# Designing a minibinder for an SCP2 domain

The binder covers a patch where an exposed strand runs beside short stretches of helix and loop, offering backbone hydrogen bonds, hydrophobic side chains and charged arginines. This surface belongs to an SCP2 domain-containing protein from a Thermoleophilia bacterium.

Target sequence, possibly one domain of the protein: MSVTFASQEWADSLAVQLRGDAQVRTESVTWIFGPIVVAIDADPEHGLEATAIRIDVFEGDVQGVELIPADSADRLPFVVGGSLARWKSVFAGQLAIGDGILQSRLRVRGDLPTLTRHRALLDAVARVGASIETTWQDELVDAATAG

Starting minibinder, 66 residues: HHRRFQQRRVRAVKENGEEFLISWKQPVKLEDFDDDELEIYEFLEQLLKNIREDGFEVEEEFEDVN

Structure prediction before any mutation:
Amino acid sequence: MSVTFASQEWADSLAVQLRGDAQVRTESVTWIFGPIVVAIDADPEHGLEATAIRIDVFEGDVQGVELIPADSADRLPFVVGGSLARWKSVFAGQLAIGDGILQSRLRVRGDLPTLTRHRALLDAVARVGASIETTWQDELVDAATAG
Amino acid sequence: HHRRFQQRRVRAVKENGEEFLISWKQPVKLEDFDDDELEIYEFLEQLLKNIREDGFEVEEEFEDVN
């Protein structure tokens, strides 16, 4: 059963999958830098308001995953931002987060050593997110239009 | 023996409003960088090159720390 990207149900699925993943646990042992935030740009053409997914992790423990308002991400210390299309590429296994940042396809706010030293953690989060059977907002609008 | 550090802050903005905000406390002198710091430095320099090529206007600020 698929869940809509950037919904609370998608965030709940991510939490379950992250907690069950050994690589996420291993790569997050050194993570003490606050929540990892996935900021998702508004996409009015596909009915998506700007929003964010807050991943609370501390020393190997995924404490929670929450859909939050975009404005709530403004004060958080580590944020990776991008469009629906870019996040779709990430969660299709077509764009690693670090590469997306280097190619200016994703944006980042945060401490540079934190980013560079934890690329494997970000890759593991992306891989786990890719395992979620996802309904994408650009596909919902297209399916409704076609049908 | 005693290495001085500076806070390096990078703000890069594109005409459409896309923004990078990156910070790093780095040694003041490049010769004082250890291997890990050099790796981070090289990542940042490549990132700045790429975002300038993509049309971002980059501003950097350096503030000495103890």

All structures and binding outcomes here are computed, not measured.

At the start, the binder's second strand pairs with the target's backbone from Val108 to Leu112, while its helix lies across the target's Leu102, Ser104 and Leu112. Each step is made from, and compared with, the working design, meaning the best so far. Residues belong to the binder unless identified as the target's.

## The second strand

Problem: What happens on changing tryptophan 24 to phenylalanine in the second strand?

Solution: The variant is a better predicted binder and becomes the working design. Trp24 rests against the target's Leu112 and Pro113, whereas Phe24 keeps only Pro113. Ile40 trades the target's Leu112 for its Thr116, Phe43 loses that threonine, and Ser23 loses its backbone bond to that leucine. The smaller ring may fit more easily, though these contacts do not clearly explain the gain.

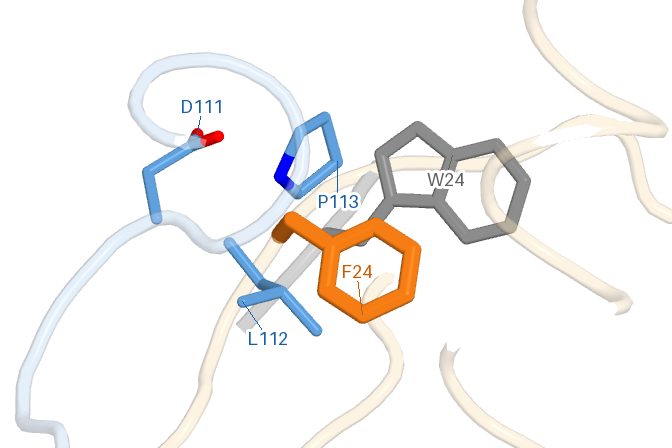
Tryptophan 24 to phenylalanine, with the old side chain gray, the new one orange and the target's Asp111, Leu112 and Pro113 blue. The close-ups each come from a single predicted structure, whose polar contacts are dashed; the text follows the consensus of the predictions, so the two can differ.

Problem: On the same strand, how does isoleucine 22 to glycine fare?

Solution: It gives a far poorer predicted binder. Ile22 nestles against the target's Val108 and Leu112, and with glycine no reliable binding pose emerges. Removing the side chain probably both empties a hydrophobic space and loosens the strand.

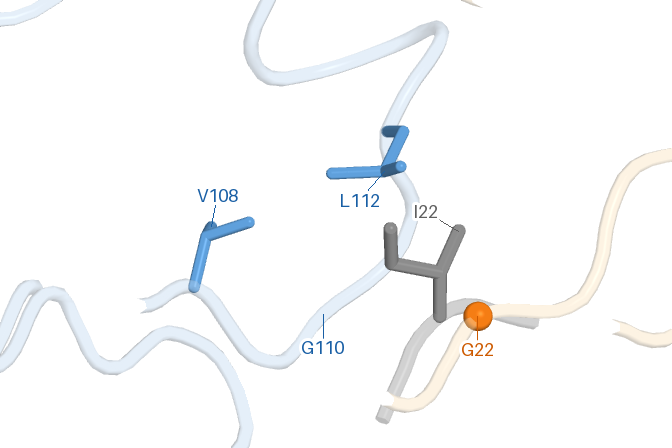
Isoleucine 22 to glycine, beside the target's Val108, Gly110 and Leu112.

## The helix and surrounding positions

Problem: What follows from changing asparagine 50 to aspartate in the helix?

Solution: The result is a much poorer predicted binder. Asn50 hydrogen-bonds to the backbone of the target's Leu102, while the variant cannot be placed with confidence. Aspartate has a similar shape but lacks the amide hydrogen-bond donor, so it may be unable to keep that bond.

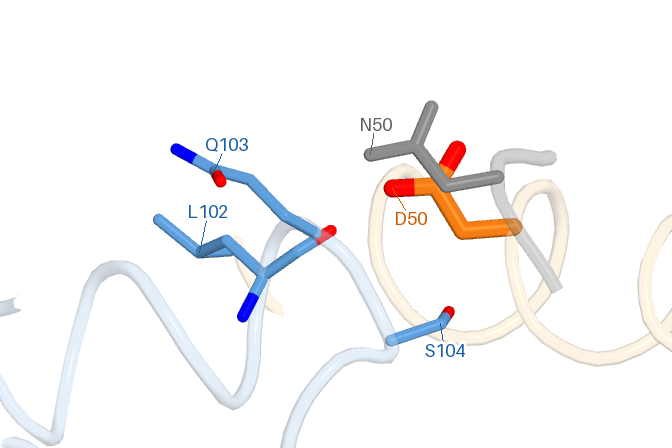
Asparagine 50 to aspartate, near the target's Leu102, Gln103 and Ser104.

Problem: In the first strand, what is the effect of glutamine 7 to lysine?

Solution: This swap makes a far poorer predicted binder. Neither residue touches the target consistently, so the contacts leave the loss unexplained.

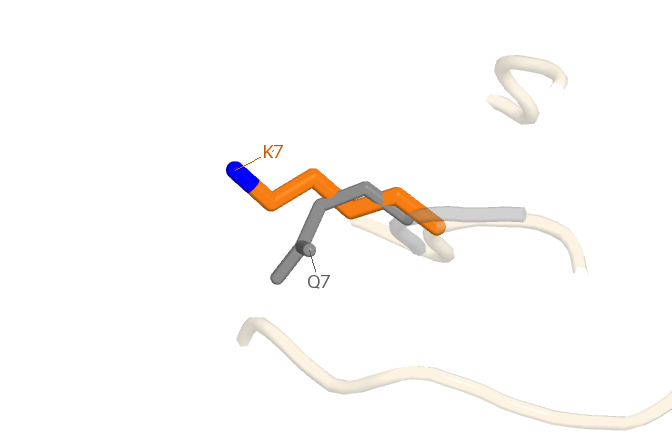
Glutamine 7 to lysine, with no target residue close enough to draw.

Problem: This step combines phenylalanine 24 to tyrosine with three helix swaps: isoleucine 40 to tryptophan, phenylalanine 43 to leucine and glutamine 46 to lysine. How does it compare?

Solution: It is a far poorer predicted binder, with no dependable pose. In the working design, Phe24 meets the target's Pro113, Ile40 its Pro113 and Thr116, Phe43 its Leu102 and Leu112, and Gln46 its Leu102. Bulky tryptophan could crowd this largely hydrophobic surface, but no swap can be singled out.

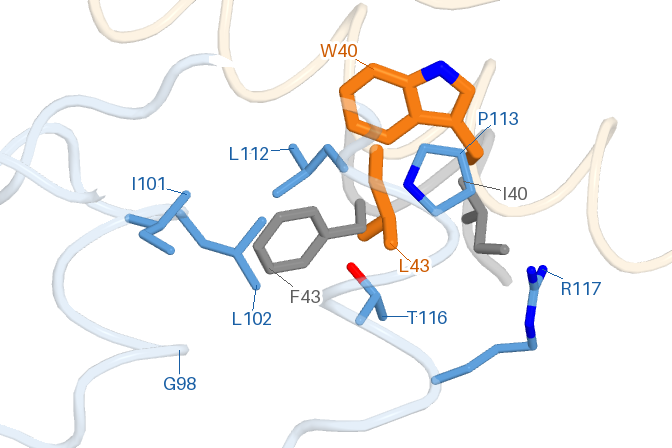
Isoleucine 40 to tryptophan and phenylalanine 43 to leucine, with target residues including Leu102, Leu112, Pro113 and Thr116.

Problem: Farther along the helix, what does isoleucine 51 to methionine do?

Solution: The design becomes a much poorer predicted binder. Ile51 only grazes the target's Ser104, yet the methionine variant has no convincing placement. So light a contact explains little, and isoleucine may instead support the binder's own fold.

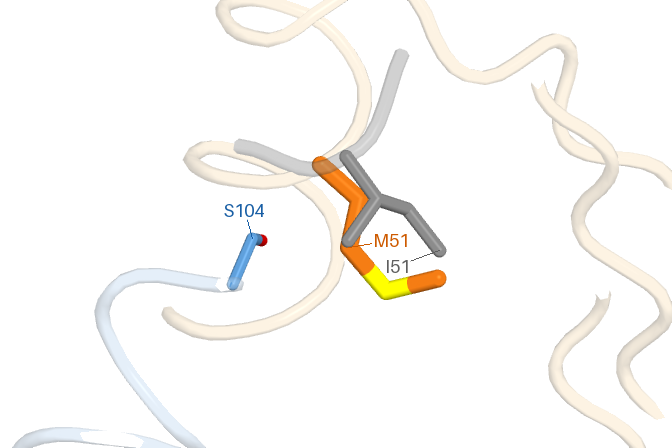
Isoleucine 51 to methionine, near the target's Ser104.

Problem: What comes of combining asparagine 16 to leucine in a loop, phenylalanine 24 to glutamine in the second strand, and aspartate 36 to glutamate and isoleucine 51 to leucine in the helix?

Solution: Together they yield a far poorer predicted binder, whose pose is uncertain. Beforehand, Phe24 lies against the target's Pro113, Asp36 forms a salt bridge with its Arg117, Ile51 brushes its Ser104, and Asn16 has no lasting contact. Polar glutamine may cover proline less well than a ring does, although any of the swaps could contribute.

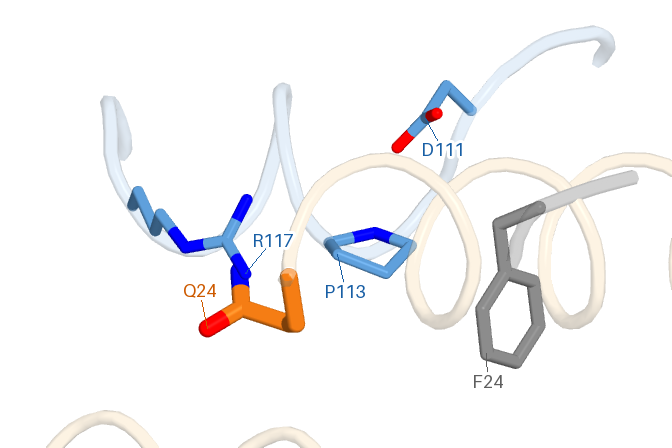
Phenylalanine 24 to glutamine, overlaid on the earlier design's pose beside the target's Asp111, Pro113 and Arg117.

Problem: How does the design respond to glutamate 18 to alanine, glutamate 19 to proline and phenylalanine 24 to leucine in the second strand, plus asparagine 50 to leucine in the helix?

Solution: It is a much poorer predicted binder and cannot be positioned reliably. The swaps remove the charge that pairs Glu18 with the target's Arg107, the ring against its Pro113 and the amide bonded to its Leu102. Glu19 only skims the target's Arg107 and Val108, but proline tends to disrupt strands. These possible causes cannot be separated.

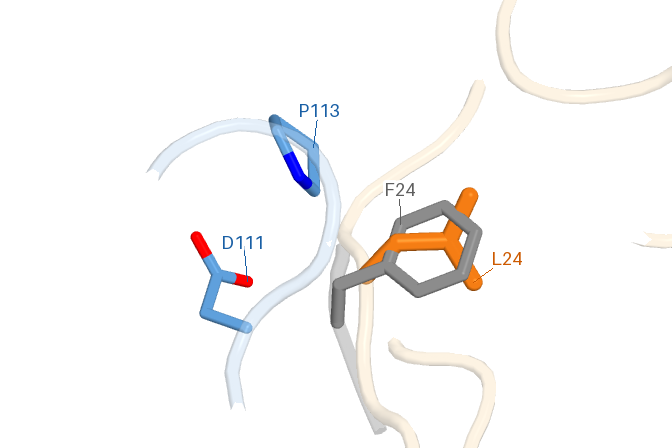
Phenylalanine 24 to leucine, beside the target's Asp111 and Pro113.

Problem: In the helix, how does phenylalanine 43 to isoleucine compare?

Solution: It is about as good a predicted binder, and the working design keeps Phe43. The ring presses on the target's Leu102 and Leu112, whereas isoleucine only brushes these and the target's Thr116. Gln46 loses the target's Leu102, but Phe24 and Ile40 gain its Leu112, perhaps compensating for the smaller side chain.

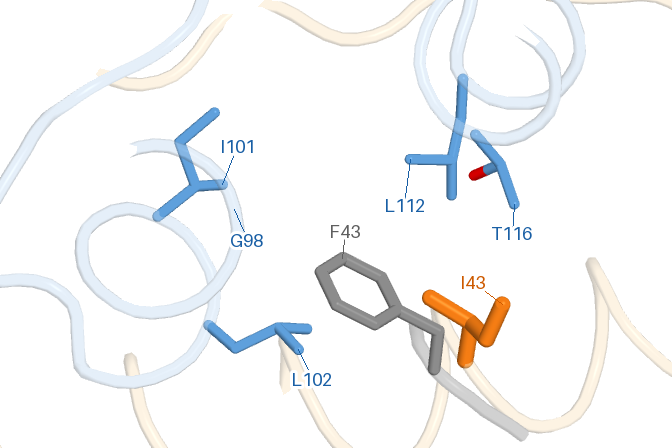
Phenylalanine 43 to isoleucine, with target residues including Leu102, Leu112 and Thr116.

Problem: One helical turn away, what is the effect of glutamine 46 to tyrosine?

Solution: A poorer predicted binder results. Gln46 sits against the target's Leu102, which tyrosine hardly reaches. The rigid ring may be less able to settle onto that leucine.

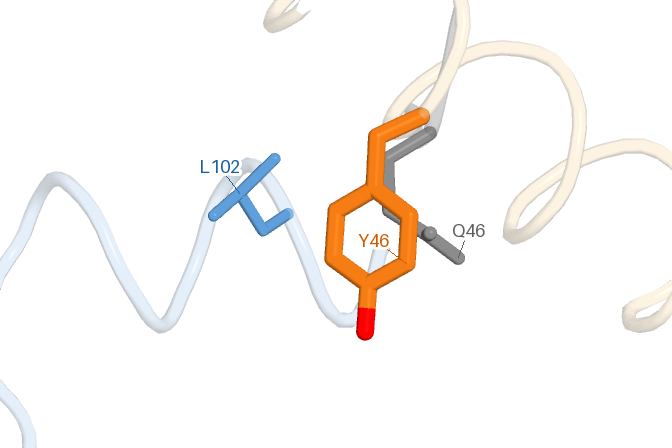
Glutamine 46 to tyrosine, next to the target's Leu102.

## The paired strands and a binder loop

Problem: Back in the second strand, what happens with glutamate 19 to glycine?

Solution: The variant is a far poorer predicted binder. Both residues only graze the target's Arg107 and Val108, and Phe24 and Ile40 even gain contact with its Leu112. The contacts do not account for the loss, though glycine's flexibility might destabilize the strand.

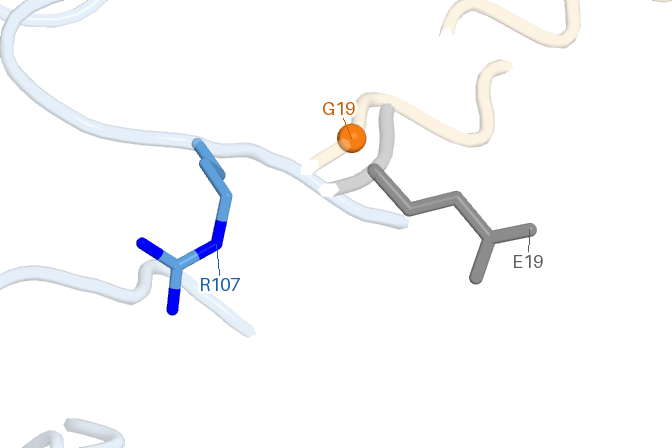
Glutamate 19 to glycine, near the target's Arg107.

Problem: How does isoleucine 22 to leucine fare?

Solution: Leucine makes a poorer predicted binder. It keeps isoleucine's contact with the target's Val108 but loses its Leu112, which Phe24 now touches. Isoleucine branches closer to the backbone, a shape that suits strands and seems to span these target residues better.

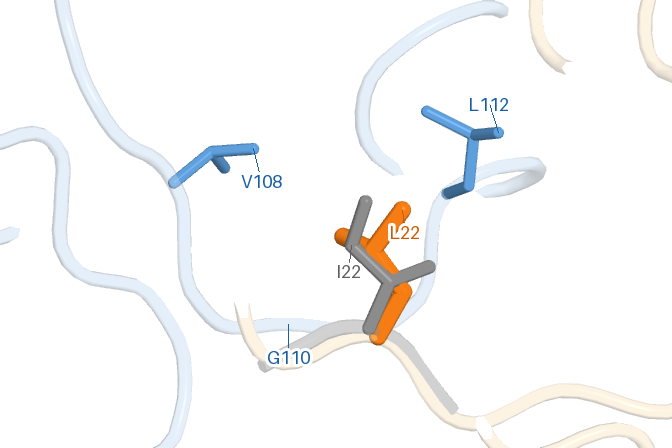
Isoleucine 22 to leucine, beside the target's Val108, Gly110 and Leu112.

Problem: What about isoleucine 22 to glutamine?

Solution: This is a much poorer predicted binder, lacking a trustworthy pose. A polar amide replaces the hydrocarbon that meets the target's Val108 and Leu112. Taken with glycine and leucine, it suggests that this position needs both hydrophobic bulk and a particular shape.

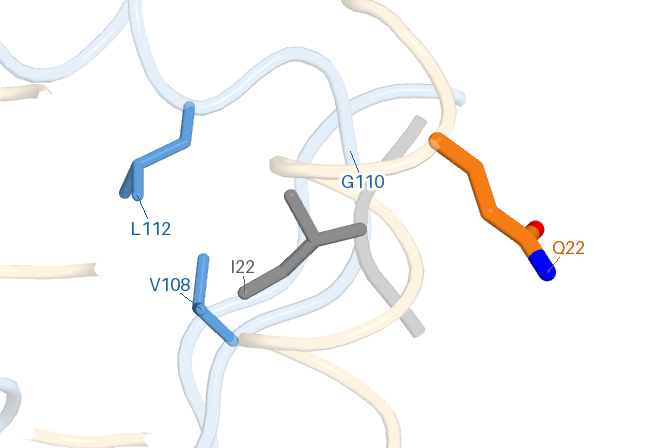
Isoleucine 22 to glutamine, overlaid on the earlier design's pose with the target's Val108, Gly110 and Leu112.

Problem: In the loop between strand and helix, what does lysine 29 to glutamate do?

Solution: It produces a better predicted binder, and Glu29 joins Phe24 in the working design. Neither lysine nor glutamate makes steady contact with the target, so any benefit of reversing the charge is presumably indirect.

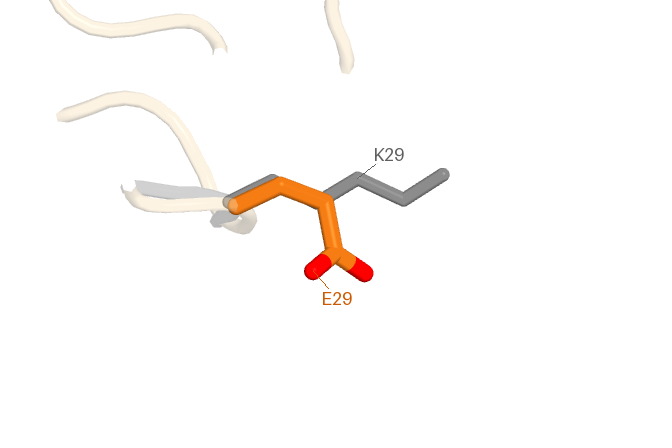
Lysine 29 to glutamate, with no target residue near enough to show.

Problem: What follows from serine 23 to glycine in the second strand?

Solution: The swap leaves a poorer predicted binder. In the current working design, Ser23 makes backbone hydrogen bonds with the target's Gly110 and Leu112 and also bonds to its Asp111. Glycine retains only the Gly110 pairing, although Phe24 gains the target's Leu112. Lost hydrogen bonds and a looser strand are plausible causes.

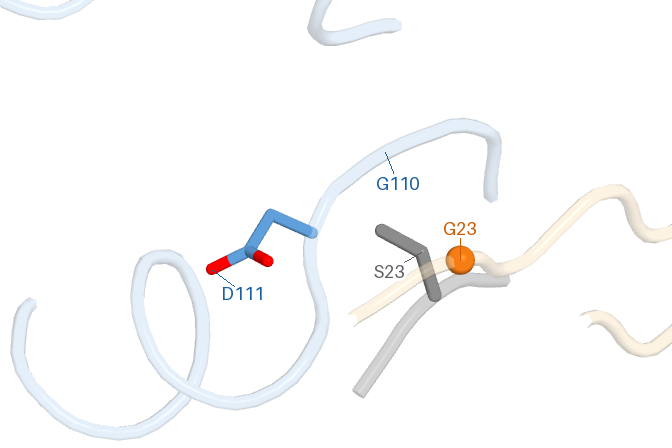
Serine 23 to glycine, beside the target's Gly110 and Asp111.

## Strand and helix together

Problem: This step joins phenylalanine 20 to asparagine in the strand with isoleucine 40 to valine, phenylalanine 43 to valine and aspartate 54 to threonine in the helix. How does it compare?

Solution: The combination is a better predicted binder, and all four swaps enter the working design. Phe20 leans on the target's Arg107 and Val108, whereas Asn20 keeps the arginine contact and hydrogen-bonds to the valine's backbone. Val40 retains the target's Leu112 and Pro113 but loses its Thr116. Val43 retains the target's Leu112 but loses its Ile101 and Leu102. Thr54, like aspartate, touches and hydrogen-bonds to the target's Ser104.

Elsewhere, Phe24 gains the target's Leu112, Asn50 its Gln103 and Phe56 its Arg107, while Gln46 loses its Leu102. Smaller side chains and the new hydrogen bond may help the binder settle, but no single swap can take the credit.

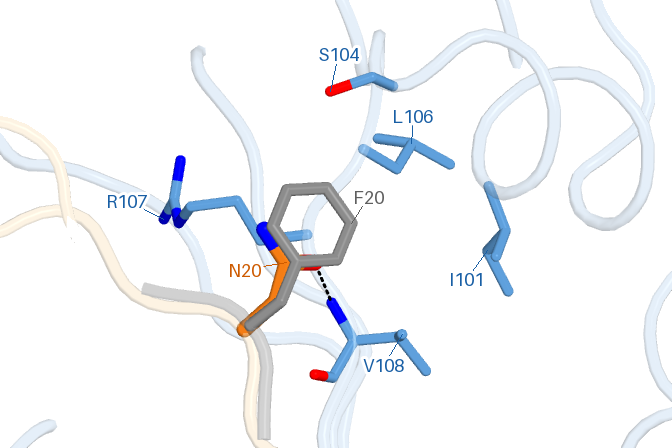
Phenylalanine 20 to asparagine, with target residues including Ser104, Arg107 and Val108.

Problem: What comes of glutamate 18 to arginine, asparagine 20 to serine and phenylalanine 24 to alanine in the strand, with glutamate 39 to arginine in the helix?

Solution: They make a far poorer predicted binder, with no reliable placement. In the working design, Glu18 forms a salt bridge with the target's Arg107, Asn20 bonds to its Val108, Phe24 covers its Leu112 and Pro113, and Glu39 skims its Thr116. Repulsion between arginines, serine's shorter reach and the missing ring could each contribute.

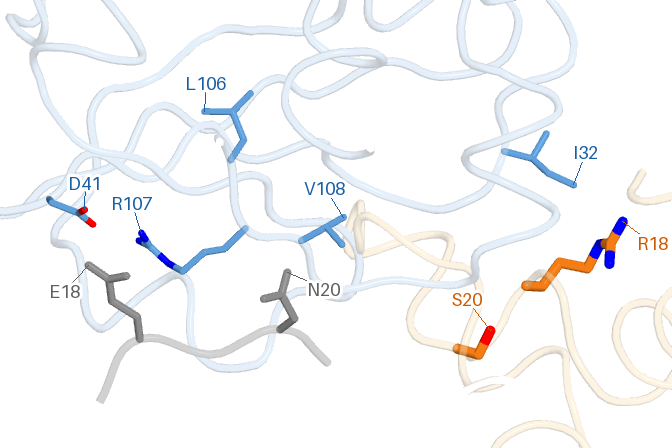
Glutamate 18 to arginine and asparagine 20 to serine, overlaid on the earlier design's pose with target residues including Asp41, Arg107 and Val108.

Problem: What is the effect of glutamate 18 to aspartate?

Solution: The variant is a comparable predicted binder, so Glu18 stays. Both acids lie against the target's Arg107 and form a salt bridge with it, close to the like charge of its Asp41. Ser23 regains its backbone bond to the target's Leu112 as Phe24 loses contact with that residue. The salt bridge appears to tolerate either length.

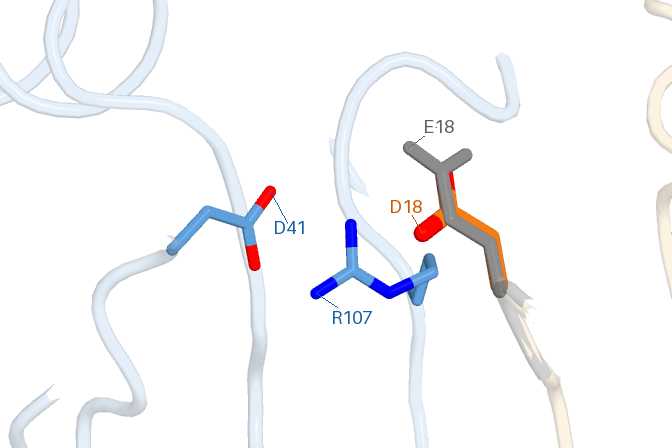
Glutamate 18 to aspartate, near the target's Asp41 and Arg107.

## The whole interface

The best design carries phenylalanine 20 to asparagine, tryptophan 24 to phenylalanine, lysine 29 to glutamate, isoleucine 40 to valine, phenylalanine 43 to valine and aspartate 54 to threonine. It is a far better predicted binder than the starting design, and its interface is modelled with confidence.

Final sequence: HHRRFQQRRVRAVKENGEENLISFKQPVELEDFDDDELEVYEVLEQLLKNIRETGFEVEEEFEDVN

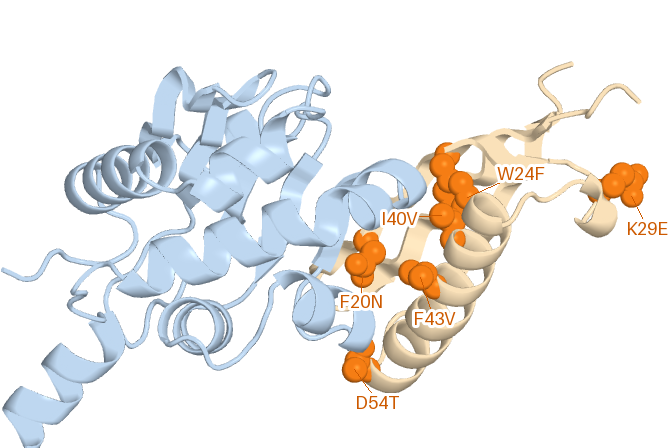
The final complex, with the target pale blue, the binder pale orange and side chains that differ from the start as orange spheres.

The predictions favor a binder strand that pairs with the target's Val108 and Gly110 through the backbones of Leu21 and Ser23. Along it, they prefer isoleucine at 22, serine over glycine at 23 and phenylalanine over tryptophan at 24. Either acid at 18 can meet the target's Arg107, and the best design adds a hydrogen bond from Asn20.

On the helix, the favored design covers the target's Ile101, Leu102, Leu112 and Pro113 with hydrophobic Val40, Val43, Leu44 and Leu47, and needs no ring at 43. Polar Asn50 and Thr54 bond to the target's Leu102 backbone and Ser104, respectively. Away from the interface, glutamate is preferred over lysine at 29.

The predictions disfavor glycine at 19, 22 or 23, leucine or glutamine at 22, tyrosine at 46 and aspartate at 50. They also disfavor lysine at 7 and methionine at 51, so even positions with little or no target contact can matter to predicted binding.